User: The target is a glutaredoxin domain-containing protein from Eubacteriales.

Target sequence: MKVIMYGTLICEDCVEALKVLEEKKIDVDFRDFNEKTENIKGFLKYRDELAMFDEIKKENKIGIPCFVLEDETITLDVEEVMKKAECE

Starting minibinder: SSSSSFFFLSKANAAIILSFFNVIEEEYYRKIDEPTEEARELFEKIKELLQKKGKSEVSSEVFDLIRDLLRAIERGDAEEVIKVLKAIIEALED

In silico complex, binder last:
Amino acid sequence: MKVIMYGTLICEDCVEALKVLEEKKIDVDFRDFNEKTENIKGFLKYRDELAMFDEIKKENKIGIPCFVLEDETITLDVEEVMKKAECE
Amino acid sequence: SSSSSFFFLSKANAAIILSFFNVIEEEYYRKIDEPTEEARELFEKIKELLQKKGKSEVSSEVFDLIRDLLRAIERGDAEEVIKVLKAIIEALED
Repeated sequence: MKVIMYGTLICEDCVEALKVLEEKKIDVDFRDFNEKTENIKGFLKYRDELAMFDEIKKENKIGIPCFVLEDETITLDVEEVMKKAECE
Repeated sequence: SSSSSFFFLSKANAAIILSFFNVIEEEYYRKIDEPTEEARELFEKIKELLQKKGKSEVSSEVFDLIRDLLRAIERGDAEEVIKVLKAIIEALED
């Protein structure tokens, strides 16, 4: 299973998520904000459009790591990613 | 209930936002035909302000302004870039 992950290695949660997914042999396409602005723009589009970010914005959180699954499901929960991998 | 979802939800950390500006400034120089000393000084001021904030929280207004900044750069609109950079500084100084 492949998954897109938006984030940055400065974020401890992103580092831990990447570690856990790699241990599970999940193929992670890491969209690193520090690599290019397209990765920032891609994430901000989701953050601006999806209601799942409404509370995150109120709490002044970024909302990373952010995962986009092969079925286009978007989740902030690494456990959901691992559950989908098990059902593959 | 207390059956917890395992969430990684970092706060809007100024150090993370500082890293955005390193890559955004590179894009500015790629897309803007006649980059200015004024823009360079504004980018440096933003980086200084974010560096002083460290791991402190940054308001969601700054994310709206970052989106506006990226749009201005994509359009090659040098005057709008200056205006948005100034607005970001004001938001960071509040």

Expert: Every structure and binding effect described here is a computational prediction, not a measurement.

User: The first step edits the binder from E to P at position 27, S to E at 60 and E to R at 74. What happens?

Expert: It ranks far worse than the start, which remains the current lead. The binder sits differently: P27 leaves target T37 for I10, and R74 trades a salt bridge with target K41 for contact with L9 and I10. Binder E60 pairs with K41, giving up hydrogen bonds to target K57 and N60. No single edit can be blamed.

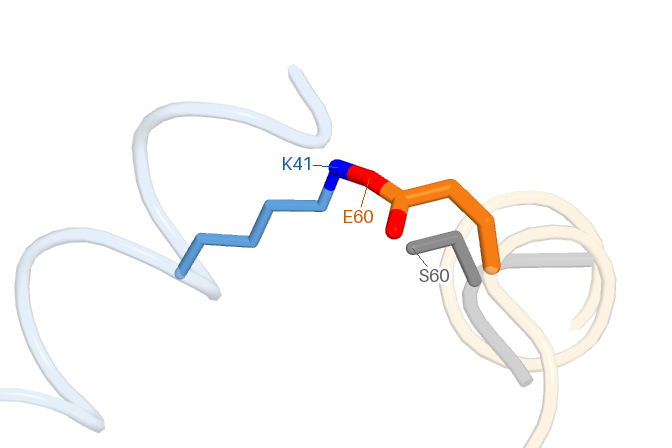
S to E at position 60 with target K41, showing the old side chain in gray, the new in orange and the target in blue. Dashes in these pictures mark polar contacts in a single prediction; only those that persist from model to model count as bonds in the text.

User: What about F to K at position 6?

Expert: Predicted binding is essentially unchanged. This loop phenylalanine rests against target V78 and E79, while lysine only grazes D13, so those contacts seem dispensable.

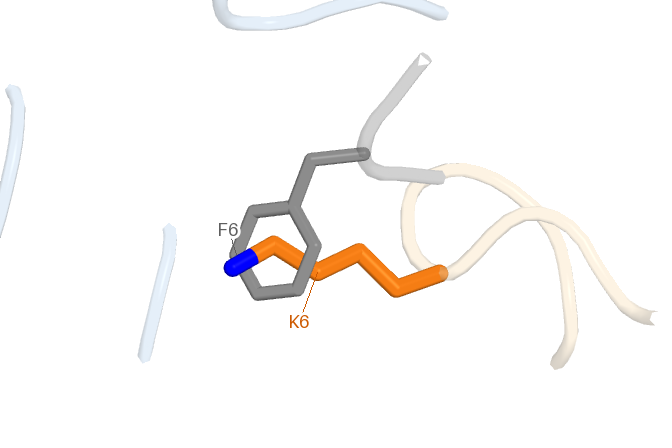
F to K at position 6.

User: And E to S at position 27 alone?

Expert: Predicted affinity decreases. The glutamate, in the binder's first helix, leans on target T37, which serine hardly reaches. That contact may outweigh any repulsion from the target's nearby E38.

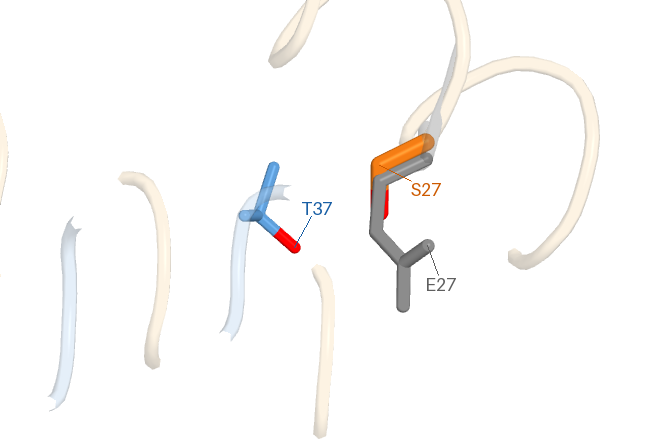
E to S at position 27, with target T37.

User: F to Y at position 8, E to Y at 27 and L to K at 70?

Expert: This ranks far worse, and the binder cannot be placed reliably. Originally, F8 meets target D13, E16, P65 and V78, E27 meets T37, and L70 meets T37, I40 and K41. A lysine beside target K41 could be repelled, but that edit is not isolated.

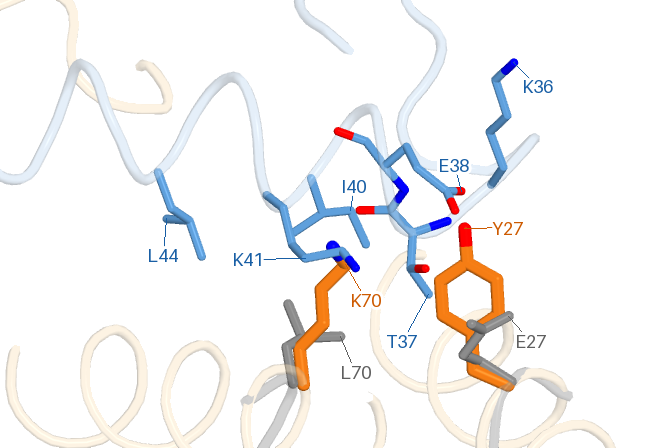
L to K at position 70 and E to Y at 27, with target T37, E38, I40 and K41.

User: How does F to Y at position 6 fare?

Expert: It ranks about the same. Tyrosine retains contact with target E79 but not V78, again suggesting a tolerant position.

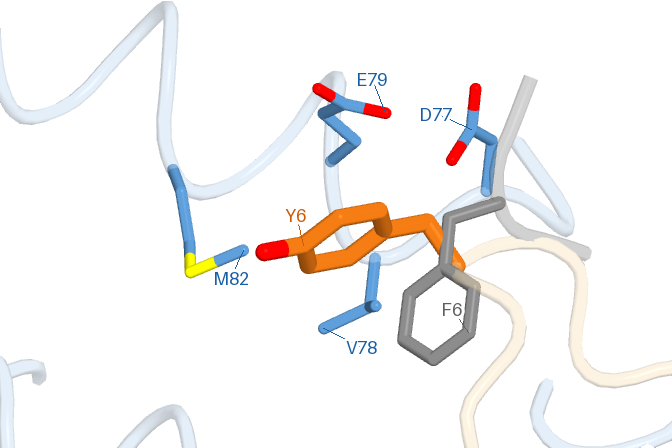
F to Y at position 6, with target V78 and E79.

User: F to R at position 6, L to D at 9 and S to F at 19?

Expert: Predicted binding is reduced. Binder R6 has no lasting partner, D9 exchanges contact with target L76 for a backbone hydrogen bond to D13, and F19 meets target I10 instead of hydrogen bonding to N34. Binder I16 also loses target T8. Any of these could contribute.

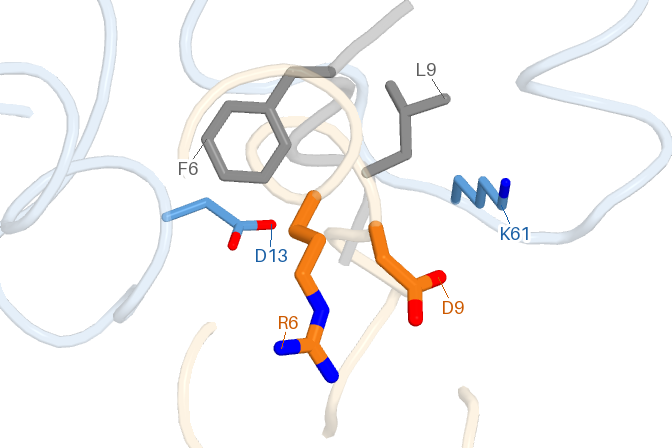
F to R at position 6 and L to D at 9, with target D13 and K61.

User: What does I to E at position 16 do?

Expert: The variant is predicted to bind worse. This first-helix isoleucine nestles against target T8, I10, C11 and I62. Glutamate keeps all but T8, yet its charge probably suits this largely nonpolar patch poorly. Other contacts shift too, and binder S10 loses its backbone hydrogen bond with target I62.

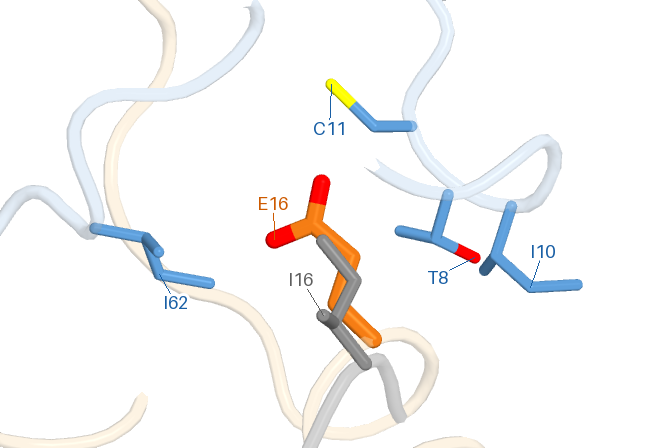
I to E at position 16, with target T8, I10, C11 and I62.

User: S to F at position 10, A to H at 12 and S to Q at 59?

Expert: Predicted binding is about the same. Positions 10 and 12 give up hydrogen bonds to target D13, I62 and N60, while F10 gains contact with target C11. Position 59 still only brushes N60. The contacts do not explain why these losses cost so little.

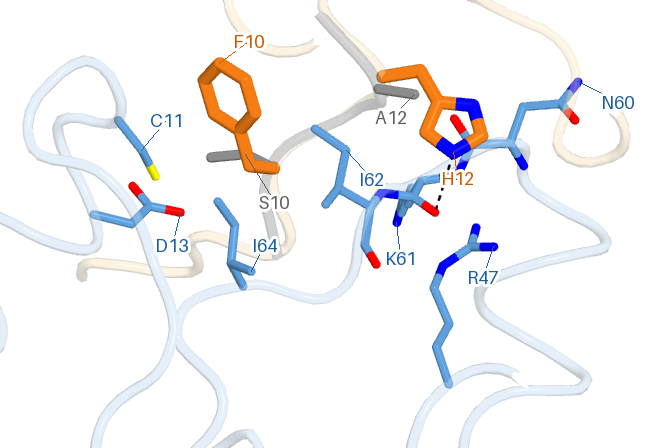
S to F at position 10 and A to H at 12, with target C11, D13, N60 and I62.

User: N to L at position 13, E to T at 27 and F to N at 63?

Expert: The design ranks far worse, with no dependable placement. In the current lead, N13 skims target I62, E27 touches T37, and F63 lies against L44, R47 and I62. Losing that ring is a plausible cause, though the edits come together.

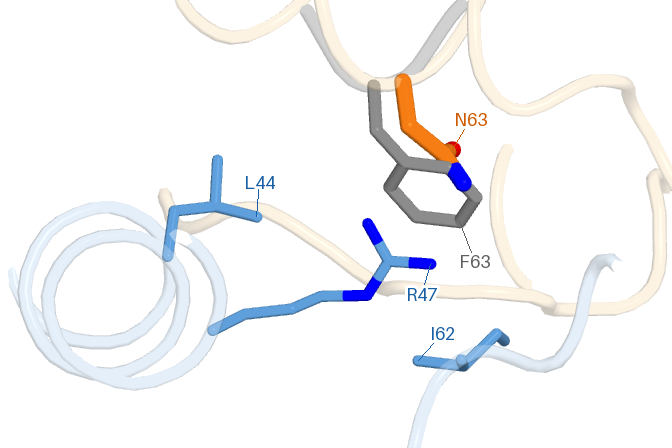
F to N at position 63, with target L44, R47 and I62.

User: And S to D at position 60?

Expert: Predicted affinity increases, and this becomes the current lead. The serine, in the binder's third helix, hydrogen bonds with target K57 and N60. Aspartate rests against K57 and forms a salt bridge with target R47. That charge pairing likely explains the gain, even as binder R67 loses some contact with target D48.

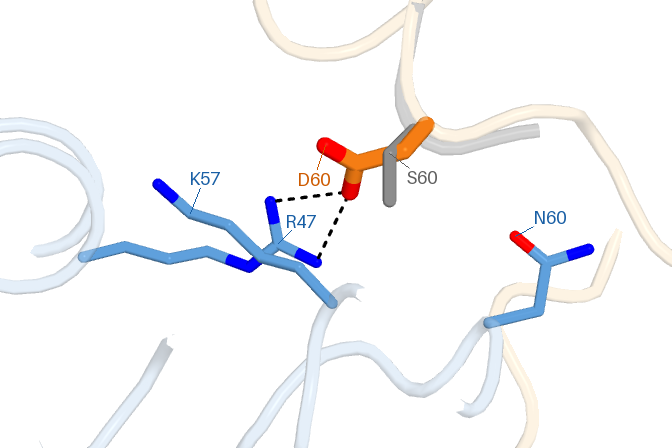
S to D at position 60, with target R47, K57 and N60.

User: With D60 carried forward, what about F to E at position 63?

Expert: Predicted binding is sharply reduced. The ring lies against target R47 and I62, whereas the glutamate variant has no reliable bound arrangement. Despite the arginine, this spot appears to need nonpolar bulk, consistent with the step containing asparagine here.

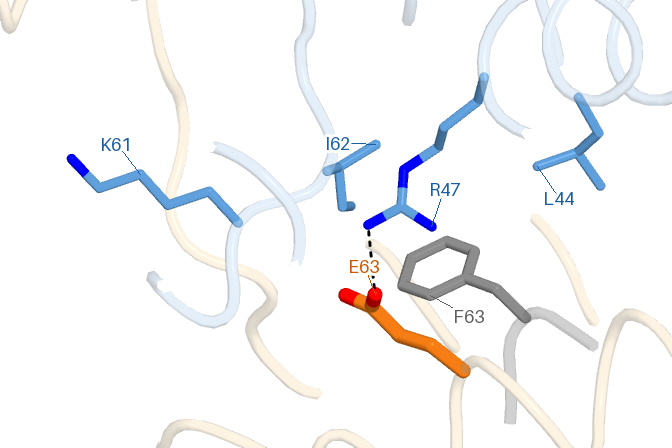
F to E at position 63, with target L44, R47, K61 and I62.

User: F to Q at position 20?

Expert: It is predicted to bind far worse. Both side chains reach from the first helix to target F33 and I40, and binder V23 even gains target N34, so the contacts alone do not explain it. Burying a polar amide against hydrophobic residues is probably costly.

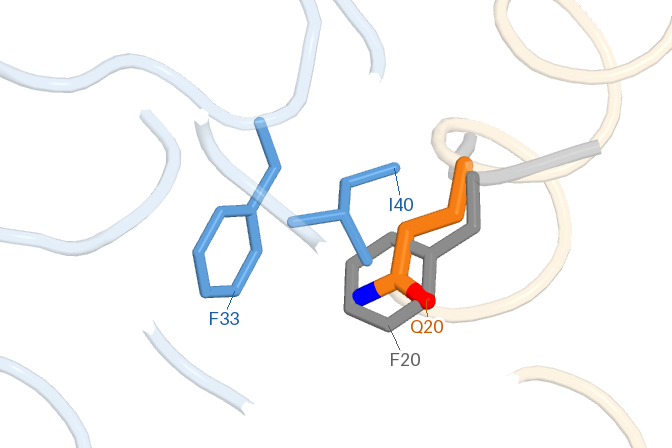
F to Q at position 20, with target F33 and I40.

User: F to A at position 8, L to N at 9 and F to M at 20?

Expert: This ranks better and becomes the current lead, carrying all three edits forward. In the preceding lead, F8 no longer has a stable partner and L9 only grazes target D13. Now A8 fits against target G63 and L76, while N9 hydrogen bonds to target K61 and, through its backbone, D13. The backbones of binder S10 and D60 add bonds to target D13 and N60, respectively. M20 keeps target F33 and I40 and, unlike glutamine, is nonpolar. The loop may be better seated, but no edit earns the credit alone.

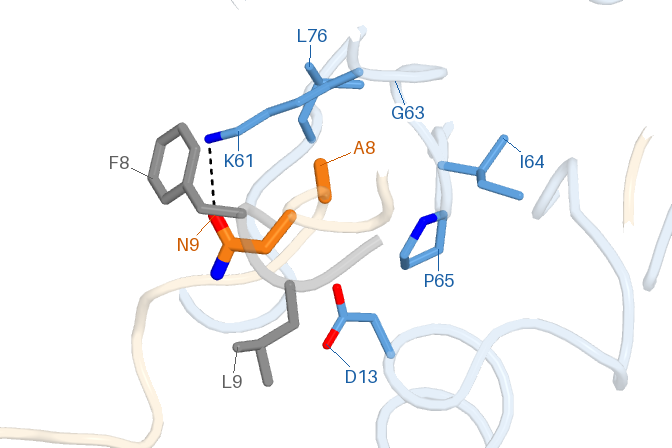
F to A at position 8 and L to N at 9, with target D13, K61, G63 and L76.

User: How about E to R at position 61?

Expert: Predicted binding is unchanged, so the edit is not kept. Neither side chain engages the target from this third-helix position, although binder D60 loses its backbone bond to target N60.

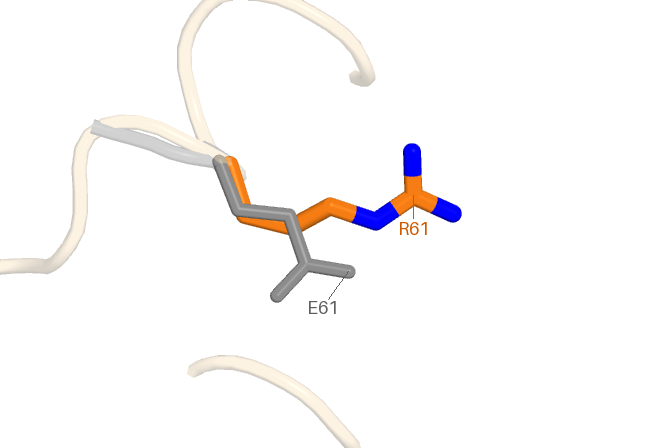
E to R at position 61.

User: V to L at position 58?

Expert: Predicted affinity decreases. The loop valine's backbone hydrogen bonds to target N60, which leucine scarcely contacts. Binder A8, N9 and S10 also lose links to target L76, K61 and D13, respectively, suggesting that even a conservative edit can unsettle another loop.

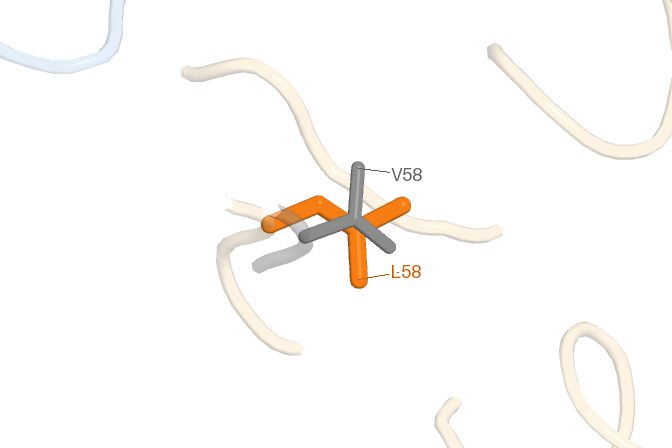
V to L at position 58.

User: S to G at position 10, E to D at 27 and K to R at 52?

Expert: The combination ranks worse. Binder D27 adds a hydrogen bond to target T37, binder K31 pairs with target E38, and position 52 stays off the interface. However, G10 keeps its backbone bond with target I62 but loses D13, while binder A8 and N9 lose target L76 and K61. Glycine may loosen the loop, though its effect is not isolated.

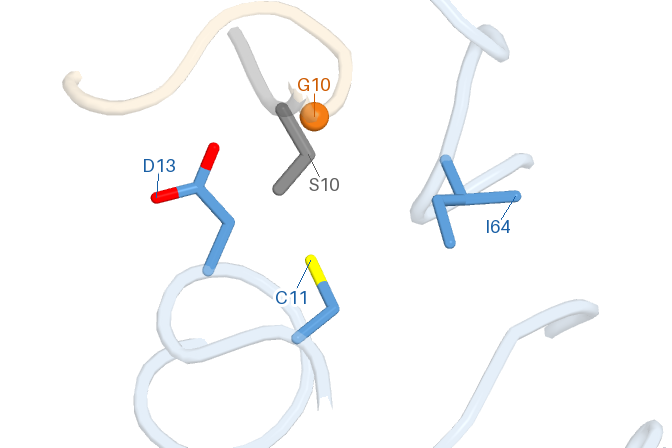
S to G at position 10, with target C11, D13 and I64.

User: S to P at position 3, R to E at 30 and E to R at 61?

Expert: It ranks about level with the current lead, which stays. None of these positions holds onto the target before or after. Binder E27 gains a hydrogen bond to target T37 and a salt bridge with K41, perhaps offset by binder K31 approaching that same positive charge.

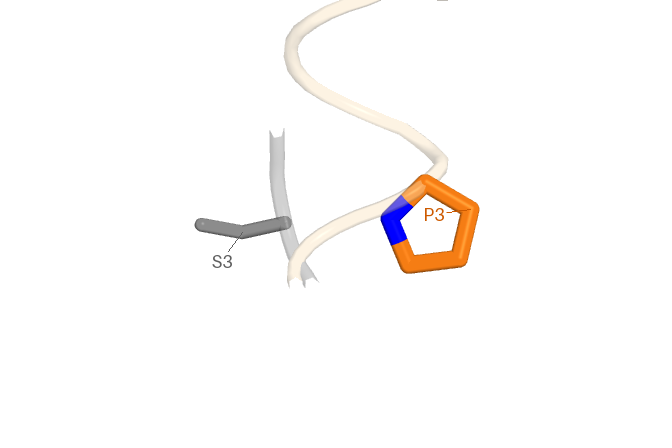
S to P at position 3.

User: Which design ranks best overall?

Expert: The one with F to A at position 8, L to N at 9, F to M at 20 and S to D at 60. It is predicted to bind better than the start, with a confidently modelled interface.

Its sequence: SSSSSFFANSKANAAIILSMFNVIEEEYYRKIDEPTEEARELFEKIKELLQKKGKSEVSDEVFDLIRDLLRAIERGDAEEVIKVLKAIIEALED

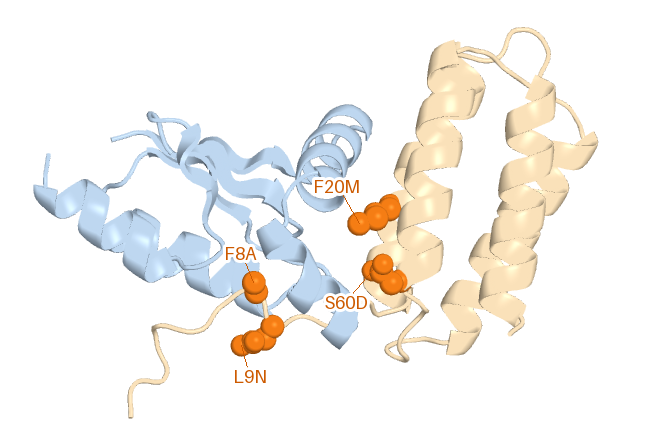
The whole complex, with the target pale blue, the binder pale orange and side chains that differ from the start as orange spheres.

User: What does this target want from a binder?

Expert: The predictions favor nonpolar side chains at three binder positions: isoleucine at 16 against target I10 and I62, methionine or phenylalanine at 20 against F33 and I40, and phenylalanine at 63 against R47 and I62.

Around these, they favor aspartate at 60 to pair with target R47, glutamate over serine at 27 to reach T37, and valine at 58 with its backbone bonded to N60. Binder A8 and N9, favored together with M20, sit in a loop that hydrogen bonds to target D13, K61 and I62. Binder L70 and E74 both meet target K41, though neither is tested alone.

Positions 6 and 61 appear tolerant. The edits to avoid are those that put polar or charged side chains at 16, 20 or 63, with the largest predicted losses at 20 and 63.